Student: The target is a TGS domain-containing protein: MMEVWSVEEYVEVELPNGEVKRVSGELTAEGIKEIARNIGVKKFTVEMNGELLTPEDFPITSGRVIIKEYNEAK

The starting antibody Fv is: VH: EVQLVESGGGLVQPDGSLRLSCAVSGYSISSSSKWNWIRQTPGKGLEWVASVWLDDTTYYNPSVKGRITISRDGSKNTFYLQMNSLRAEDTAVYYCAKIEMSTEPRGFDVWGQGTLVTVSS VL: DIQLTQSPSSLSASVGDRVTITCRASKSVNFSIVTTLNWYQQKPGRAPKLLIYAASSLESGVPSRFSGSGSGTDFTLTISSLQPEDFATYYCQQRQSRPLTFGQGTKVEIK

This is the structural model for those sequences.
């Protein structure tokens, strides 16, 4: 099934390895957790336009978010 | 020094309208920050009302959705809360506040002094 | 919506006492390593003042006698040695989901 209006909506998700995954429709905080789980990343932050996304920013409906693997640094 | 100053409070009749202003100095509202209105009823707790973000994306507490509009004017370095169809439960001190966008999950770091809105019976 | 319940609602304490205030969230306020739970102090007639962000990070200019701890749903604000200027109402607040919400407040009074 295809609606005339909905074909082009997606959010790009840049993974820690630099690969970009496309998510149709909206990207939820739960969707981010699933992506991280599927690539074996347990600790992460999510950024958009160089700024941290907090969960209240979701859902994201367009643009590109970046999943960054969290590595403890001193 | 970043300062937020509310204005526009006062006494208003039920079902009336009022526009609150938050004048920002020492910081551009066109910078990466979230601009918010938070209200507090006398002797009660705090309630988040609305936010406006850099690209004019807006968010509202469901309790006020449809009656309240947040907006901003970069040329005046000011953001606003337009309140319509006011009710007794909207009586509160209204604060404007910002969250600095950064790589850390900040809280409301700068607040105005508050402006009282009273909806008469 | 995420409800925040503080305990106690009020307390009386003396200068020098250790004070502990708890905040319980109805749902987790963690998103991986990010914790979206903040603490504020409010004195009568004034706006709230941010004390702690991200559960345990001390805001600049806040005395080190204030500390925060916890994760998930259970959080604590501690004042290690209460000072005269610390008599105020304290609020927790979450940024995990919209609507953003505050706890009902804990009033700390002079005994």

All structures and binding effects here are inferred by computation, not observed.

Numbering each chain sequentially, with H: for heavy, L: for light and no prefix for the target, what does H:Ser32→Asn/H:Ile99→Pro/L:Ser97→Asn do?

Tutor: H:Ser32 hydrogen-bonds to Glu51, H:Ile99 has no stable target contact, and L:Ser97 grazes Glu56. The variant ranks worse than the start. H:Asn32 keeps the bond and adds packing, but L:Asn97 leaves Glu56, and light-chain contacts with Lys42 and Thr45 disappear. Altered loop shapes may be responsible.

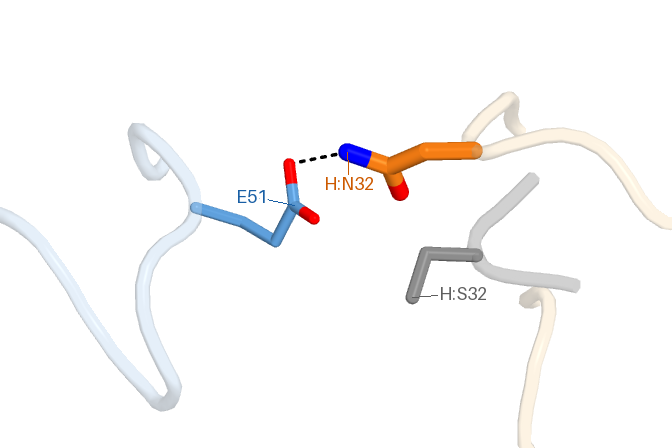
H:Ser32→Asn beside Glu51, with the old side chain gray, the new one orange and the target blue. Only one of the repeated predictions is pictured each time, with dashes for its possible hydrogen bonds; the text goes by what most predictions agree on, which may be fewer bonds.

Student: What about H:Met101→Phe/L:Arg98→Ala?

Tutor: H:Met101 rests against Glu51, while L:Arg98 lies along Glu56 and hydrogen-bonds to its backbone. Predicted affinity is lower, so the start remains the running best. No reliable structure emerges to explain why.

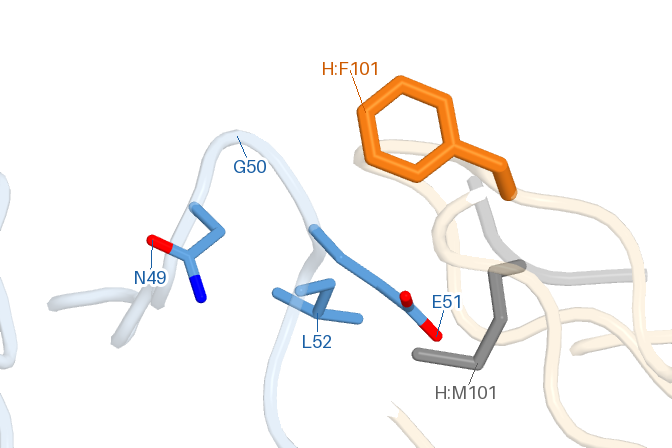
H:Met101→Phe near Asn49, Gly50, Glu51 and Leu52.

Student: And L:Ser32→Arg alone?

Tutor: The serine touches Phe44 and hydrogen-bonds to the backbones of Lys42 and Phe44. The modelled interaction gets weaker. Arginine still touches Phe44, but those bonds vanish and its neighbours lose some packing. Its positive charge may sit poorly near Lys42 and Lys43.

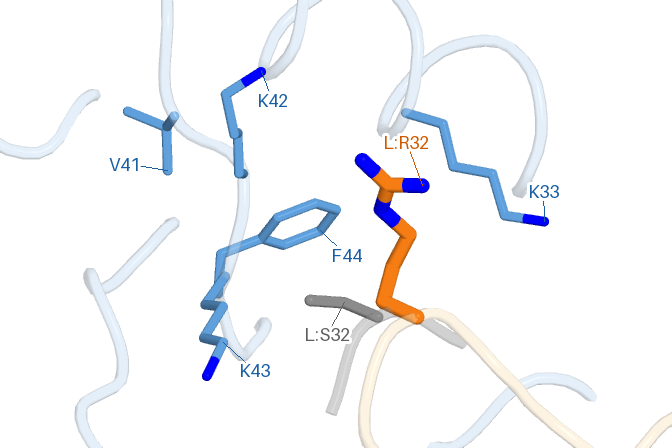
L:Ser32→Arg among Lys33, Lys42, Lys43 and Phe44.

Student: How does L:Ser32→Ile compare?

Tutor: It replaces the same backbone-bonding serine and ranks better, becoming the running best. Isoleucine lies against Lys43 and Phe44, and L:Ile33 gains Phe44, although L:Phe31 loses some packing. The serine's bonds are evidently dispensable, and an uncharged, hydrophobic side chain seems to suit this patch.

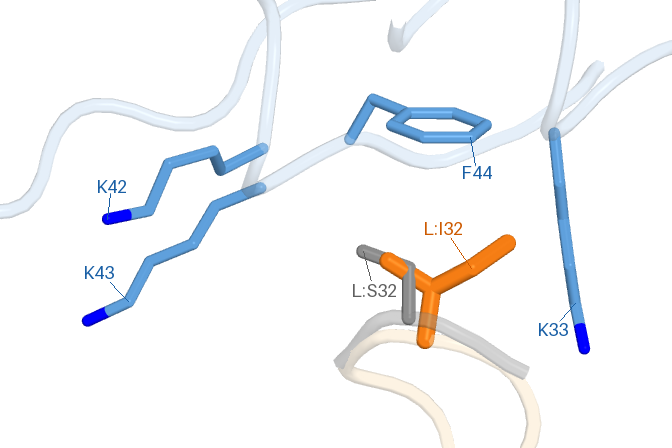
L:Ser32→Ile among Lys33, Lys42, Lys43 and Phe44.

Student: Building on that, what about H:Tyr59→Gly/L:Arg95→Tyr?

Tutor: H:Tyr59 brushes Asp57, while L:Arg95 hydrogen-bonds to Thr54 and forms a salt bridge with Glu56. Predicted affinity is far lower. The new arrangement is uncertain, but tyrosine cannot supply that charge pairing, and glycine may loosen its loop.

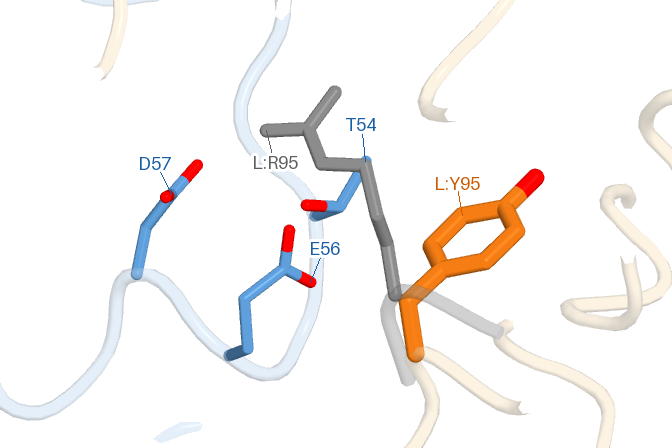
L:Arg95→Tyr beside Thr54, Glu56 and Asp57.

Student: What happens with H:Ser102→Arg/L:Val34→Ile/L:Thr36→His?

Tutor: H:Ser102 bonds backbone to backbone with Leu52, L:Val34 also meets Leu52, and L:Thr36 meets Thr54. This ranks worse. Histidine reaches Thr54 and Pro55, but the other new residues only skim Leu52, and the backbone bond is gone. Larger side chains may prevent a close approach.

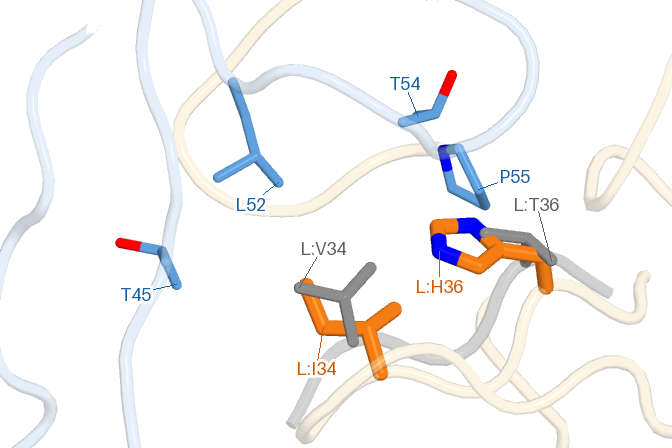
L:Thr36→His/L:Val34→Ile with Thr45, Leu52, Thr54 and Pro55.

Student: And H:Met101→Lys/L:Phe31→Trp?

Tutor: The methionine touches Glu51, and the phenylalanine sits among Ala29, Lys33, Pro55 and Phe58. The modelled interaction gets stronger, and both changes carry forward. Lysine stays against Glu51. Tryptophan adds Ile32, Thr54 and a hydrogen bond to the Leu53 backbone. Elsewhere, H:Ser33 bonds to Glu51 and H:Thr103 meets Glu47. Tryptophan's larger ring and NH donor may help, as may a positive charge near Glu51, but their effects cannot be separated.

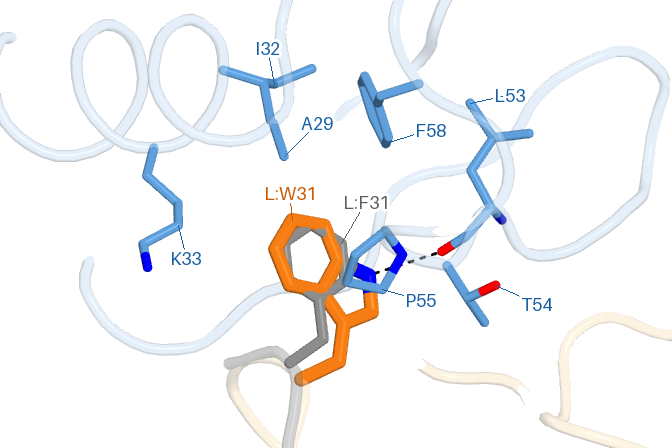
L:Phe31→Trp among Ala29, Ile32, Lys33, Leu53, Thr54, Pro55 and Phe58.

Student: How does H:Tyr59→Ala/H:Ser102→Glu/L:Ser97→Arg fare?

Tutor: H:Ser102 makes the Leu52 backbone bond, while H:Tyr59 and L:Ser97 just brush Asp57 and Glu56, respectively. The variant ranks far worse. The bond disappears, H:Ala59 and H:Trp53 lose Asp57, and L:Arg97 gains nothing. Glutamate is plausibly unwelcome on this acidic face, though it need not be the only cause.

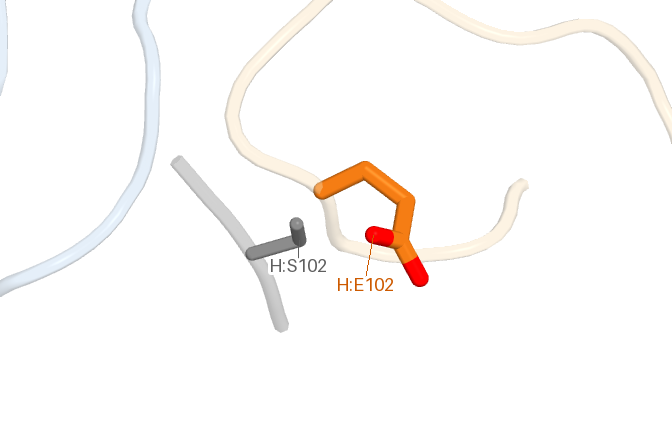
H:Ser102→Glu, with no target residue close enough to draw.

Student: What of H:Ser32→Asp/H:Lys34→Thr/L:Ile33→Met?

Tutor: H:Ser32 now rests on Glu51, H:Lys34 forms salt bridges with Glu56 and Asp57, and L:Ile33 touches Lys43, Phe44, Thr45 and Tyr70. Predicted affinity is much lower. Aspartate puts a like charge beside Glu51, threonine loses the bridges, and methionine loses Thr45. Poorer charge matching is a likely cause, even though H:Lys101 picks up Asp57.

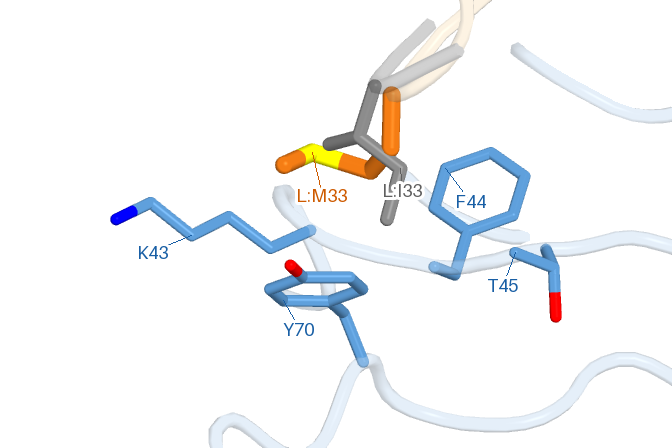
L:Ile33→Met with Lys43, Phe44, Thr45 and Tyr70.

Student: And H:Ser102→His/L:Arg95→Leu/L:Arg98→Gln?

Tutor: H:Ser102 bonds to Leu52, L:Arg95 bonds to Thr54 and pairs with Glu56's charge, and L:Arg98 bonds to the Glu56 and Phe58 backbones. The modelled interaction gets far weaker. Of those links, the replacements keep only glutamine's bond to Glu56. H:Lys101 gains polar contacts with Leu52, Thr54 and Glu56, apparently too little to compensate.

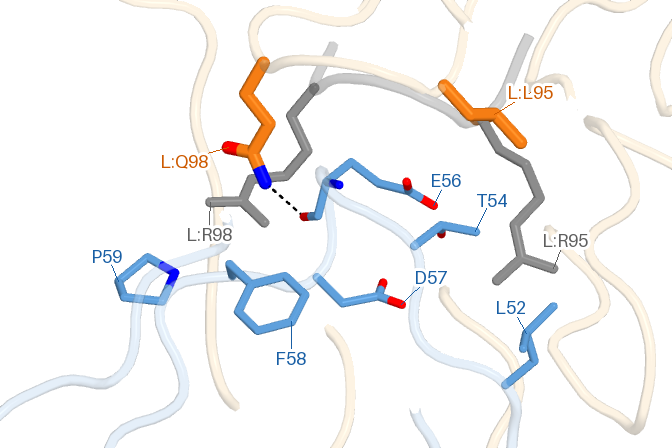
L:Arg98→Gln/L:Arg95→Leu near Thr54, Glu56, Asp57 and Phe58.

Student: What does L:Leu100→Thr do?

Tutor: The leucine lies against Glu56. Predicted affinity is about the same, so the running best keeps leucine. Threonine only grazes Glu56, while L:Arg95 gains packing there, perhaps making up the difference.

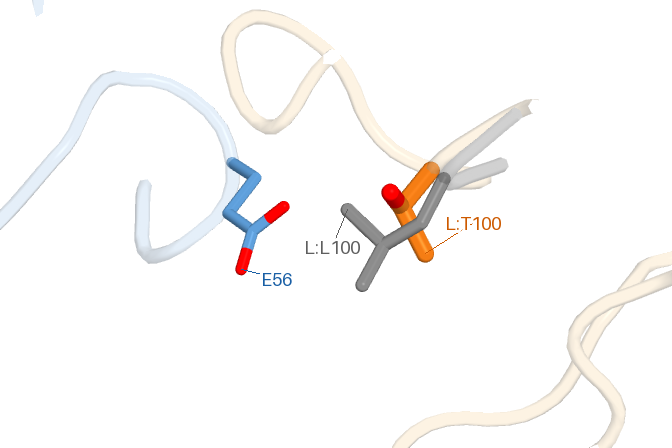
L:Leu100→Thr beside Glu56.

Student: And the pair H:Pro105→Lys/L:Leu100→Thr?

Tutor: Proline rests on Leu52, and leucine on Glu56. The pair ranks worse. Threonine again grazes Glu56, and lysine finds no lasting partner. Since threonine alone is neutral, the lysine change seems costly in this setting, perhaps through losing proline's packing or rigidity.

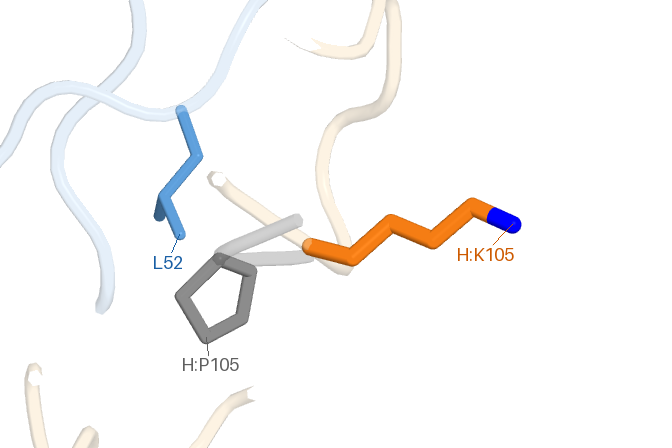
H:Pro105→Lys beside Leu52.

Student: How about H:Thr103→Val/L:Val34→Pro/L:Arg98→Lys?

Tutor: H:Thr103 meets Glu47, L:Val34 skims Thr45 and Leu52, and L:Arg98 bonds to the Glu56 and Phe58 backbones. Here predicted affinity is far lower. Valine only brushes the target, proline loses contact, and lysine keeps Glu56 but not Phe58. L:Trp31 also loses its Leu53 bond. Proline may distort that loop, and lysine may lack the reach of arginine's forked tip.

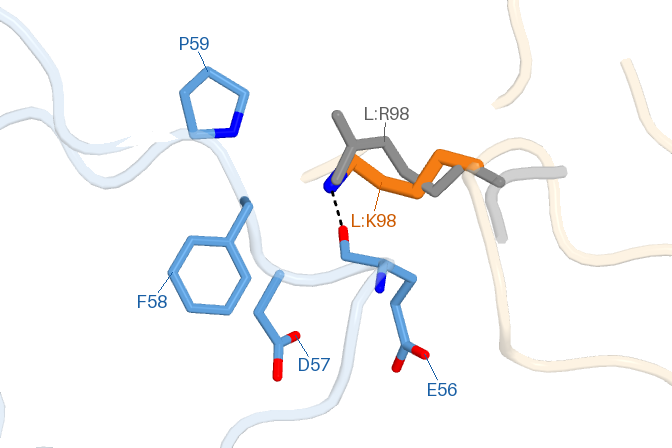
L:Arg98→Lys near Glu56, Asp57, Phe58 and Pro59.

Student: What happens with H:Tyr59→His/H:Pro105→Lys/L:Leu100→Thr?

Tutor: Tyrosine brushes Asp57, proline meets Leu52, and leucine meets Glu56. This ranks better and becomes the running best. Histidine has no stable contact, lysine skims Leu52, and threonine lies against Glu56. New hydrogen bonds join H:Ser33 to Glu51, H:Asp55 to Ser62, and H:Lys101 to the Asn49 backbone. Only histidine separates this from the earlier pair, so it appears helpful in this combination. Its own contacts don't explain why, and it may act by repositioning nearby loops.

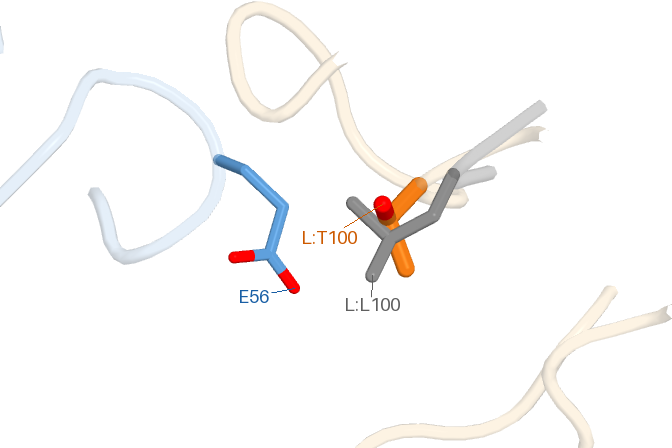
L:Leu100→Thr next to Glu56.

Student: And H:Ser102→Arg/L:Arg98→Val?

Tutor: Both original residues bond to target backbone, serine at Leu52 and arginine at Glu56 and Phe58. The modelled interaction gets much weaker. H:Arg102 merely grazes Gly50 and Glu51, L:Val98 touches Glu56 without bonding, and H:Lys34 loses its Glu56 salt bridge. Losing polar anchors on both chains probably explains the drop.

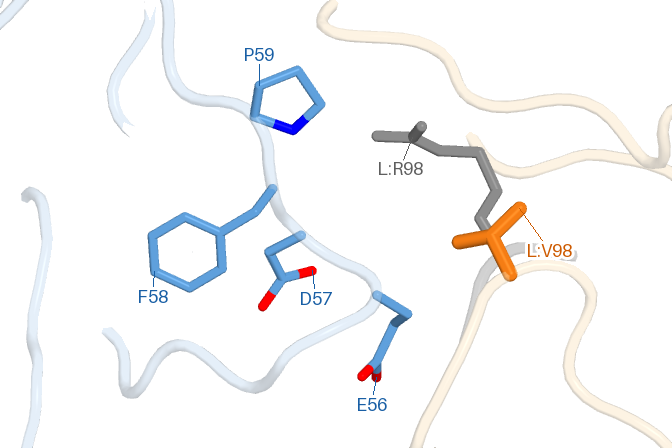
L:Arg98→Val near Glu56, Asp57, Phe58 and Pro59.

Student: Which design is best overall?

Tutor: The one carrying H:Tyr59→His/H:Met101→Lys/H:Pro105→Lys/L:Phe31→Trp/L:Ser32→Ile/L:Leu100→Thr. It ranks far better than the start, with a confidently predicted interface.

Its sequence is: VH: EVQLVESGGGLVQPDGSLRLSCAVSGYSISSSSKWNWIRQTPGKGLEWVASVWLDDTTHYNPSVKGRITISRDGSKNTFYLQMNSLRAEDTAVYYCAKIEKSTEKRGFDVWGQGTLVTVSS VL: DIQLTQSPSSLSASVGDRVTITCRASKSVNWIIVTTLNWYQQKPGRAPKLLIYAASSLESGVPSRFSGSGSGTDFTLTISSLQPEDFATYYCQQRQSRPTTFGQGTKVEIK

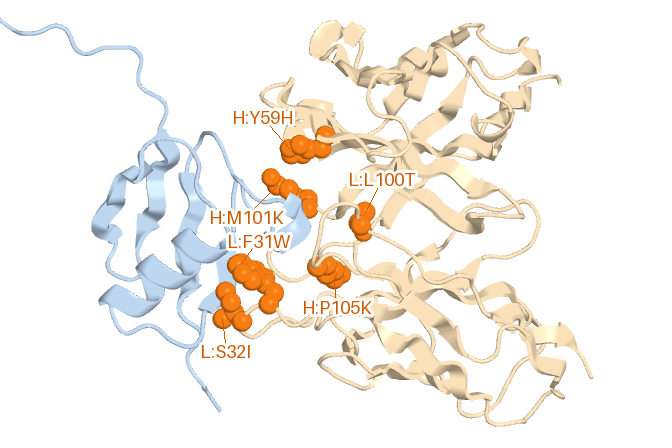
The final complex, with the target pale blue, the binder pale orange and side chains that differ from the start as orange spheres.

Student: So what does this target want from a binder?

Tutor: The predictions favor hydrophobic residues in the first light-chain loop: a large aromatic at L:31 against Ala29, Ile32, Pro55 and Phe58, and isoleucines at L:32 and L:33 around Phe44.

Across the acidic face, they favor well-placed positive charges. In the final model, H:Lys34 pairs with Glu56 and Asp57, L:Arg95 with Glu56, H:Lys101 with Glu51, and H:Arg106 with Glu51 and Asp57.

They also favor hydrogen bonds to the target's backbone, from the small H:Ser102 at Leu52 and from L:Arg98 at Glu56 and Phe58. Every variant replacing either ranks worse, though always alongside other changes.

The predictions argue against arginine at L:32 and, less directly, against bulk at H:102, acidic residues near Glu51, and removing the positive partners of Glu56 and Asp57. Combinations matter too: lysine at H:105 with threonine at L:100 is favored here only when histidine occupies H:59.